The target is a DUF4327 domain-containing protein from Cyanobacteriota.

Target sequence: MKQQVVHPMFKLQTKVKSLVDSNILKPTDGIWKMAFLYGDQWKYWKKELKAYDFSMQDPVSELLAVEEWED

Starting nanobody, numbered sequentially rather than by an antibody scheme: DVQLVESGGGLVQPGGSLRLSCAASGRTSSIYAMGWFRQAPGKEREFIGAIRVSGGTIYYALSEYGRFTISRDNSKNTLYLQMNSLRPEDTAVYYCAAFELVTGPPPRLNEYWGQGTLVTVSS

In silico complex, binder last:
Amino acid sequence: MKQQVVHPMFKLQTKVKSLVDSNILKPTDGIWKMAFLYGDQWKYWKKELKAYDFSMQDPVSELLAVEEWED
Amino acid sequence: DVQLVESGGGLVQPGGSLRLSCAASGRTSSIYAMGWFRQAPGKEREFIGAIRVSGGTIYYALSEYGRFTISRDNSKNTLYLQMNSLRPEDTAVYYCAAFELVTGPPPRLNEYWGQGTLVTVSS
């Protein structure tokens, strides 16, 4: 059986896409808007996003466009 | 509708302190979270931090905001930003924001913004 290791950022990406599909987020919204939606987990995710060179003002669509996450 | 009015901005010397206030009025019972932002001249708007109305959990941006403290007075629907050890690079217009999550088909996130209050840090 193949190793099933899901990159944490892929999990975030999937949740964010669900929010966009339901019209809670728009693709053009700044990533900072996730702070109001993720509650207690935001400190962790914001740190991870910064480590991958996202800024708080980058549009959500740039997060959704990443096809592969390294490391 | 929700109205937000910031106050408390002004001129302060480096090393000084300032407390900003954001008074919320109108249909405030539906507000899910409130937060502070700032925009320095020629720069994009920057998230400082937010507080969740229910439970009061506070979320700061990771950048250099250890000098800033967010709090909220539930009885007055007022959000505060305490700024200490101010530096010239903290000069900006500071904005209060509030967010309402409307549960309905379709769900949506309503945004409310104040007019901003200017903070100038200069000797």
């Amino acid at each position: 059986m193949k190793q099933q290791v899901v990159h944490p950022m892929f999990k975030l990406q999937t949740k964010v896409k669900s929010l966009v599909d339901s019209n809670i987020l728009k693709p053009t919204d700044g990533i900072w808007k996730m702070a109001f939606l993720y509650g207690d987990q935001w400190k962790y995710w914001k740190k991870e996003l910064k480590a991958y060179d996202f800024s708080m003002q980058d549009p959500v669509s740039e997060l959704l466009a990443v096809e592969e996450w390294e490391d | 509708d929700v109205q937000l009015v910031e106050s408390g901005g002004g001129l302060v010397q480096p090393g000084g302190s300032l407390r900003l206030s954001c008074a919320a009025s109108g249909r405030t019972s539906s507000i899910y979270a409130m937060g502070w932002f700032r925009q320095a001249p020629g720069k994009e708007r920057e998230f400082i931090g937010a507080i969740r109305v229910s439970g009061g959990t506070i979320y700061y941006a990771l950048s250099e905001y250890g000098r800033f403290t967010i709090s909220r007075d539930n009885s007055k629907n007022t959000l505060y930003l305490q700024m200490n050890s101010l530096r010239p690079e903290d000069t900006a217009v500071y904005y209060c924001a509030a967010f309402e999550l409307v549960t309905g088909p379709p769900p949506r996130l309503n945004e409310y913004w104040g007019q901003g209050t200017l903070v100038t840090v200069s000797s």

All structures and effects on binding described here are computed predictions, not measurements.

## Candidate 1: Y59V and F99M

The mutations replace two aromatic residues of the nanobody, Y59 in CDR2 and F99 in CDR3. Their original contacts are unknown, because the starting design cannot be placed reliably on the target. The pair is predicted to improve binding greatly, and this candidate becomes the current lead.

V59 sits against target A35, G39 and W42, while M99 lies against target W32, K33 and F36. A compact valine and a flexible methionine may fit where rigid rings cannot, although their contributions are not separated.

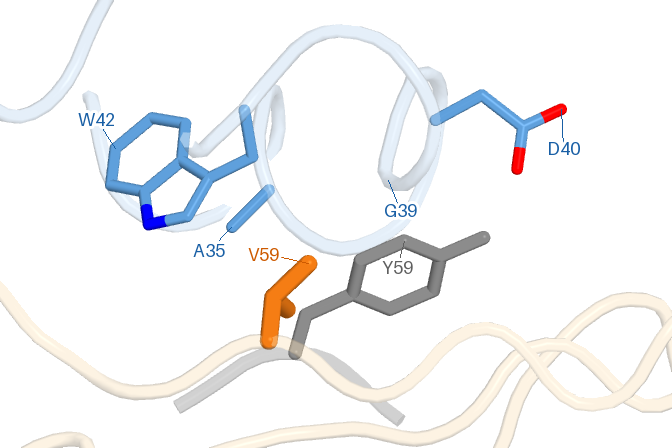
Y59V beside target A35, G39, D40 and W42, with the old side chain gray, the new one orange and target residues blue. In every panel, a dashed line is a polar contact in that particular model; the text follows the consensus of the predictions, so the two can differ.

## Candidate 2: Y32H and A50M

In CDR1, Y32 rests against target L37 and hydrogen-bonds to its backbone; in CDR2, A50 contacts target F36. Together the mutations are expected to enhance affinity, and both are carried forward.

H32 hydrogen-bonds to the backbone of target F36 and L37, and M50 covers target A35 as well as F36. Nanobody R52 gains a bond to the target L37 backbone and contact with target G39 and D40. A closer fit here plausibly outweighs contacts lost elsewhere.

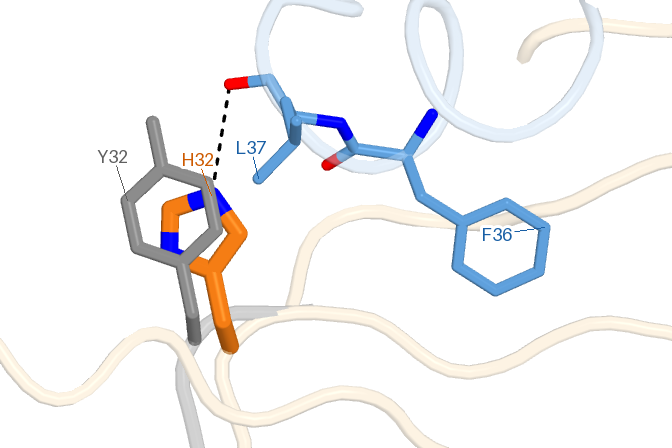
Y32H beside target F36 and L37.

## Candidate 3: T57S and M99F

T57 in CDR2 lies against target D40 and hydrogen-bonds to it, while M99 meets target W32, K33 and F36. By the model, this candidate is much less likely to bind than the current lead.

S57 only grazes target D40, F99 misses target K33, and nanobody R52 loses its backbone bond. Threonine's methyl group may help orient its hydroxyl, and methionine may follow the surface better than a ring.

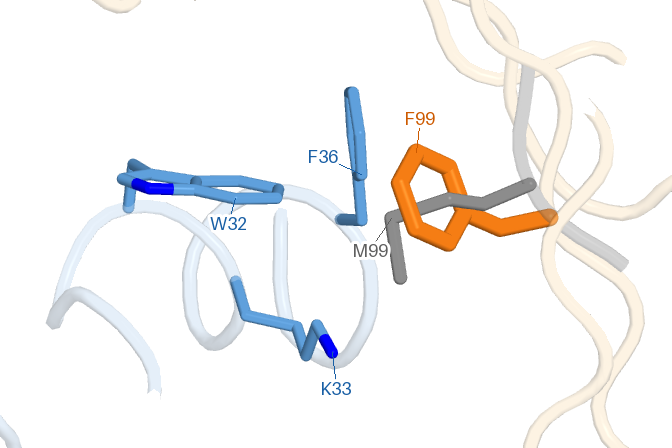
M99F with target W32, K33 and F36.

## Candidate 4: G35D and R52S

G35 in CDR1 just reaches target F36. R52 in CDR2 bonds to the target L37 backbone, lies along target G39 and D40, and forms a salt bridge with the latter. The mutations are predicted to impair binding severely.

No dependable complex emerges. Serine cannot replace the salt bridge, and aspartate probably brings an unwelcome charge close to target F36.

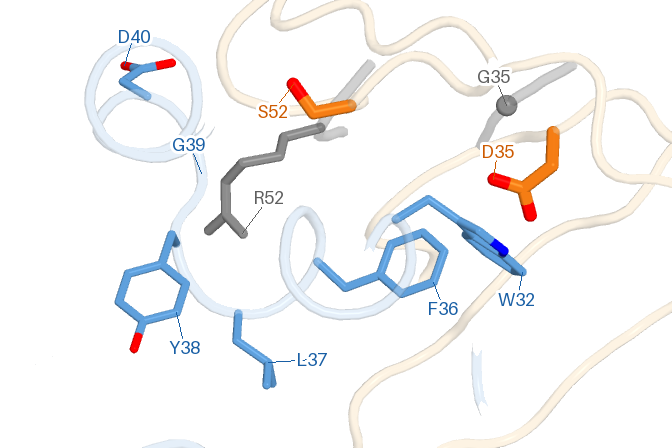
R52S and G35D with target W32, F36, L37 and D40.

## Candidate 5: V59Y and M99F

These mutations restore the original rings where V59 contacts target A35, G39 and W42, and M99 contacts target W32, K33 and F36. Affinity is expected to fall sharply.

The binding mode becomes uncertain again, even with H32 and M50 in the nanobody. This suggests that at least one ring fits poorly.

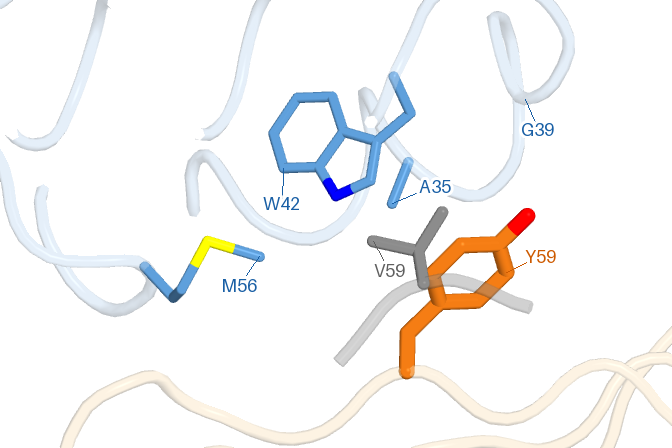
V59Y near target A35, G39, W42 and M56.

## Candidate 6: H32M and M34F

H32 bonds to the backbone of target F36 and L37, whereas its CDR1 neighbor M34 only brushes target F36. The pair is predicted to impair binding.

M32 touches target L37 without those hydrogen bonds, F34 stays marginal, and nanobody R52 loses its salt bridge. New backbone bonds elsewhere apparently do not repay these polar losses.

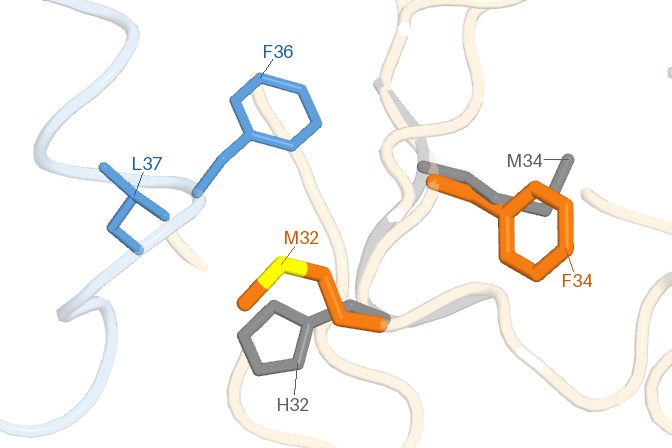
H32M and M34F beside target F36 and L37.

## Candidate 7: H32Y and R52Y

H32 and R52 both hold the target backbone, and R52 also pairs with target D40. With tyrosine at both positions, the model finds binding far less likely.

Y32 bonds to the backbone of target F36, and Y52 to that of target A35, F36 and G39. However, the salt bridge is gone and nanobody T57 releases target D40. Backbone bonds seem a poor substitute for engaging this carboxylate.

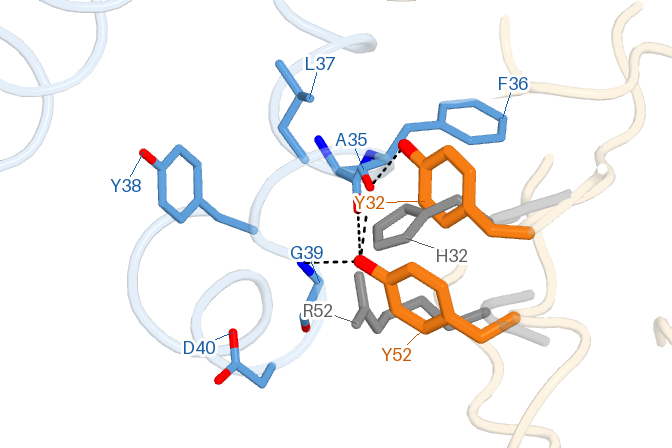
R52Y and H32Y along target A35 to D40.

## Candidate 8: R52Y and L109Y

R52 supplies the salt bridge to target D40, while L109 in CDR3 skims target I24, L25, K33 and L37. The two tyrosines are expected to reduce affinity greatly.

The nanobody has no reliable placement from which to read contacts. Loss of the arginine's charge is a likely cause, though added bulk at 109 may contribute.

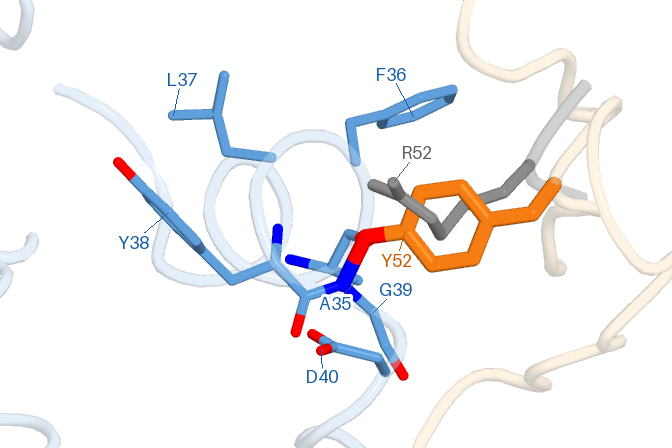
R52Y with target A35 to D40.

## Candidate 9: V59D and E111R

V59 occupies the nonpolar patch at target A35, G39 and W42, and E111 in CDR3 forms a salt bridge with target K33. Binding is predicted to be strongly impaired.

The model settles on no clear complex. Both changes look chemically unfavorable: aspartate would be costly to bury, and arginine would face another positive charge.

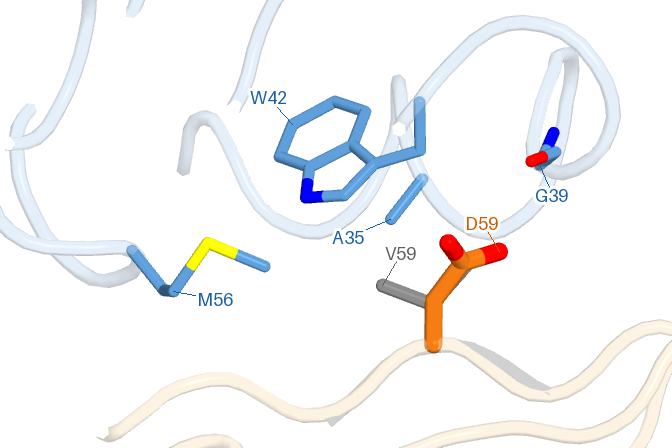
V59D laid onto the earlier design's pose, with target A35, G39, W42 and M56.

## Candidate 10: L101M and E111S

In CDR3, L101 leans on target L37 and E111 pairs with target K33. A large reduction in affinity is expected.

M101 makes only faint contact with target I24 and L37, as does S111 with target W32 and K33. Nanobody T57 also loses its bond to target D40. The missing salt bridge and looser packing could both be responsible.

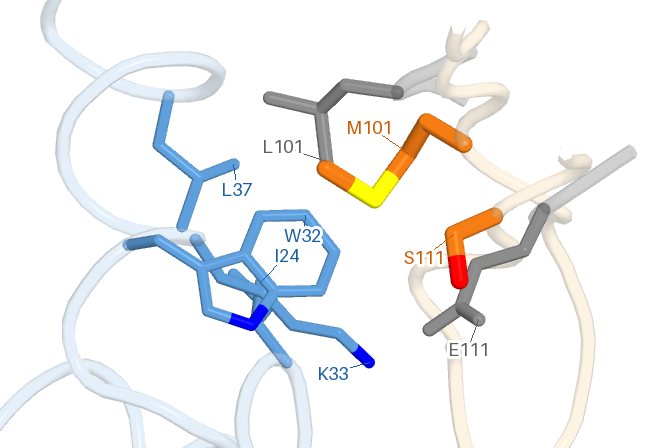
L101M and E111S with target I24, W32, K33 and L37.

## Candidate 11: R52Y and E111L

R52 and E111 complement the charges of target D40 and K33, respectively. Their replacement leaves the nanobody much less likely to bind, by the model.

No trustworthy arrangement is found. Neither new side chain is charged, so losing both salt bridges is the simplest explanation.

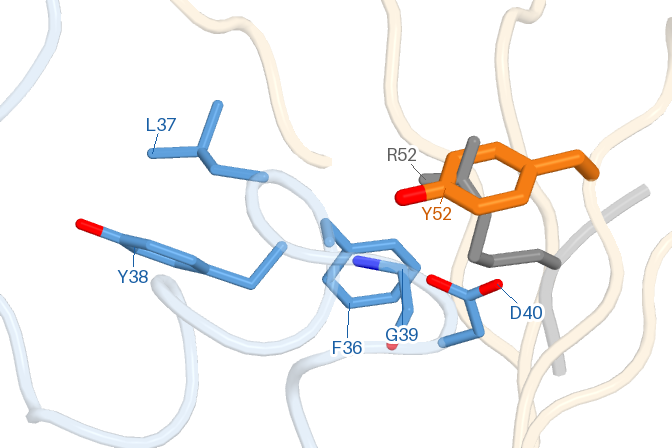
R52Y near target F36 to D40.

## Candidate 12: L101Y and L109Y

L101 contacts target L37, while L109 lies loosely beside target I24, L25, K33 and L37. These mutations are predicted to impair binding substantially.

Y109 settles against target K33 and L37, but Y101 leaves target L37 and scarcely reaches target I24. The larger rings may rearrange the loop's packing at a cost that the new contacts do not cover.

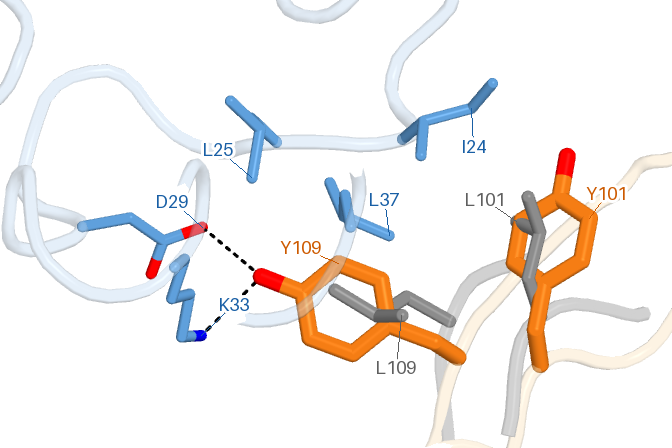
L109Y and L101Y with target I24, L25, D29, K33 and L37.

## Candidate 13: H32Y and R52T

H32 bonds to the target backbone at F36 and L37, and R52 links target L37, G39 and D40. This candidate is expected to have far lower affinity than the current lead.

Y32 touches target F36 without a hydrogen bond, T52 makes no lasting contact, and nanobody T57 loses its bond to target D40. Threonine is probably too short to do the arginine's work.

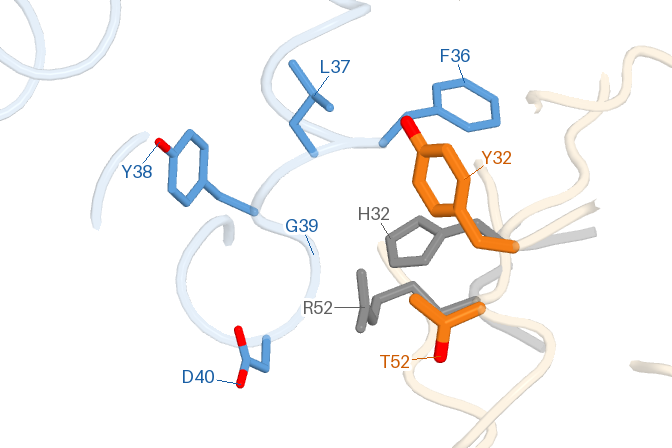
R52T and H32Y along target F36 to D40.

## Candidate 14: G55S and G104S

Neither G55 in CDR2 nor G104 in CDR3 contacts the target consistently. The two serines are predicted to improve binding, and this candidate becomes the current lead.

S55 hydrogen-bonds to target D40, joining nanobody R52 and T57 around that residue, while S104 remains unengaged. The new bond is a plausible source of the gain, but neither mutation is tested alone.

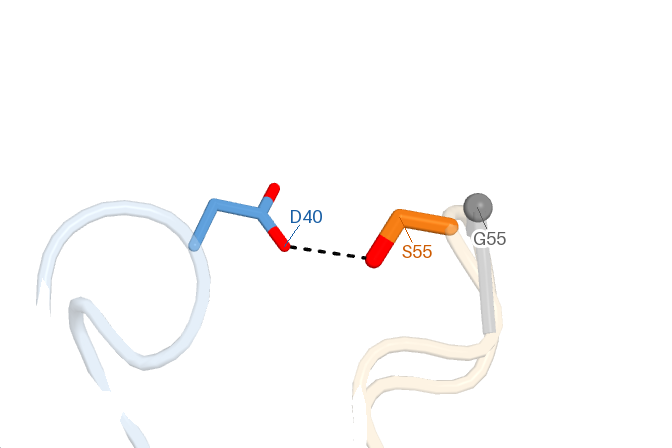
G55S beside target D40.

## Candidate 15: R52K and T57N

R52 and T57 both grip target D40, and R52 also reaches target G39 and the L37 backbone. The model rates this candidate much less likely to bind.

K52 keeps the salt bridge and N57 a hydrogen bond to target D40, but the backbone bond and some packing disappear. Charge alone may be insufficient: arginine's branched guanidinium group can serve several partners more readily than lysine's amine.

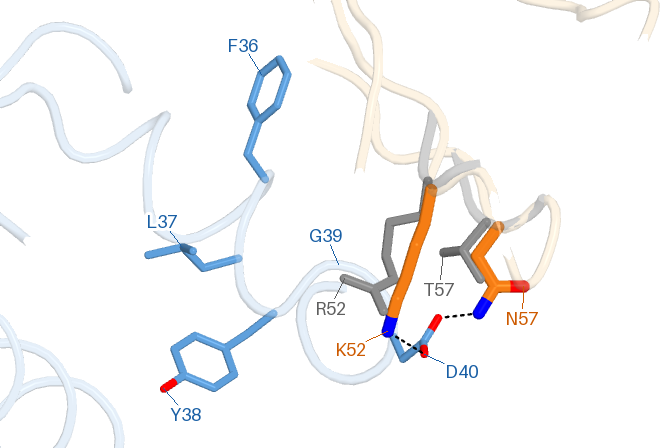
R52K and T57N with target F36 to D40.

## Candidate 16: A97F and L101I

In CDR3, A97 lightly touches target F36 and L101 rests on target L37. The mutations are expected to reduce affinity sharply.

F97 reaches target W32 and I101 shifts to target F36. Meanwhile, nanobody framework residues F37 and F47 lose target F36, and R52 loses its backbone bond. The added ring or altered branching may displace the existing fit.

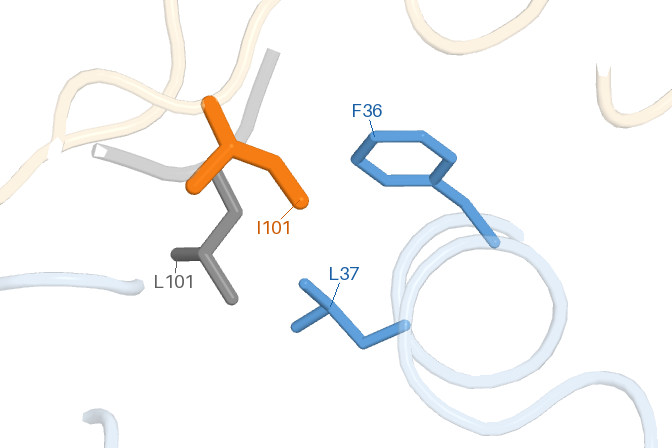
L101I beside target F36 and L37.

## Candidate 17: M50I and R52L

M50 covers target A35 and F36, next to the polar links from R52 to target L37 and D40. Severely impaired binding is predicted.

I50 keeps the same partners, while L52 makes only nonpolar contact with target F36 and G39. Nanobody S55 loses its bond to target D40, and framework F37 and F47 leave target F36. Hydrophobic contact seems unable to replace the polar network.

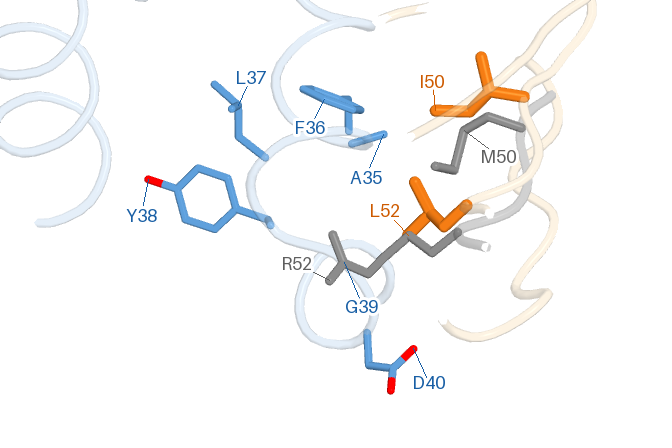
R52L and M50I along target A35 to D40.

## Candidate 18: S55R and V59H

S55 hydrogen-bonds to target D40, and V59 fits against target A35, G39 and W42. According to the model, the mutations make binding far less likely.

R55 finds no stable partner despite its charge, and H59 leaves the nonpolar patch, only brushing target D40. Nanobody R52 and T57 also lose hydrogen bonds. The larger residues probably unsettle CDR2, beyond what a new salt bridge from nanobody E64 to target K46 can offset.

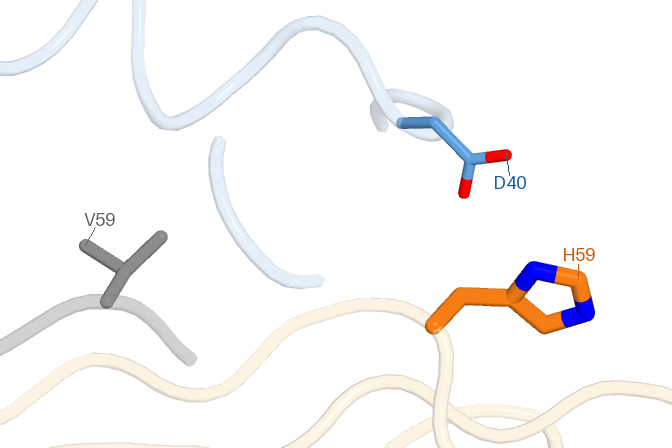
V59H near target D40, with the old binder laid onto the new pose.

## Candidate 19: G35P and V59L

G35 lies at the edge of target F36, while V59 meets target A35, G39 and W42. The pair is expected to reduce affinity greatly.

P35 has no persistent contact, L59 no longer meets target A35, and nanobody F37 and F47 lose target F36. Proline may distort the backbone, or leucine may be too long for the patch.

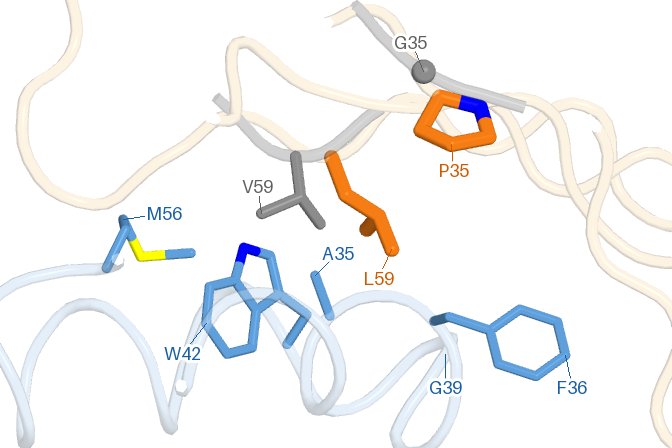
V59L and G35P with target A35, F36, G39, W42 and M56.

## What the target asks of a binder

The best design overall is candidate 14, which carries Y32H, A50M, G55S, Y59V, F99M and G104S and is predicted to bind far better than the starting nanobody.

Final sequence: DVQLVESGGGLVQPGGSLRLSCAASGRTSSIHAMGWFRQAPGKEREFIGMIRVSSGTIVYALSEYGRFTISRDNSKNTLYLQMNSLRPEDTAVYYCAAMELVTSPPPRLNEYWGQGTLVTVSS

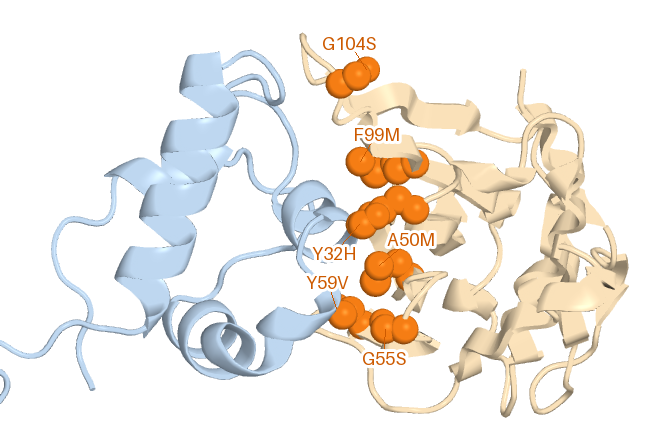
The final complex, with the target pale blue, the binder pale orange and side chains that differ from the start as orange spheres.

The predictions favor close nonpolar packing around target W32 and F36, supplied by the nanobody's flexible M50 and M99 and its framework aromatics F37, F47 and W113. They also favor a compact valine at binder position 59, against target A35, G39 and W42, and leucine at 101, against target L37.

Around this core, the preferred contacts are polar. Binder H32 and R52 hydrogen-bond to the target backbone, R52 and the small hydroxyl residues S55 and T57 surround target D40, and E111 pairs with target K33.

The predictions disfavor replacing binder R52, even with lysine, removing the negative charge at 111, or putting larger or charged residues at 59. Candidates with rings at 97, 99, 101 or 109, or without glycine at 35, also fare poorly. Because every candidate pairs two mutations, these preferences are best supported where a pattern recurs, as at binder positions 52, 59 and 111.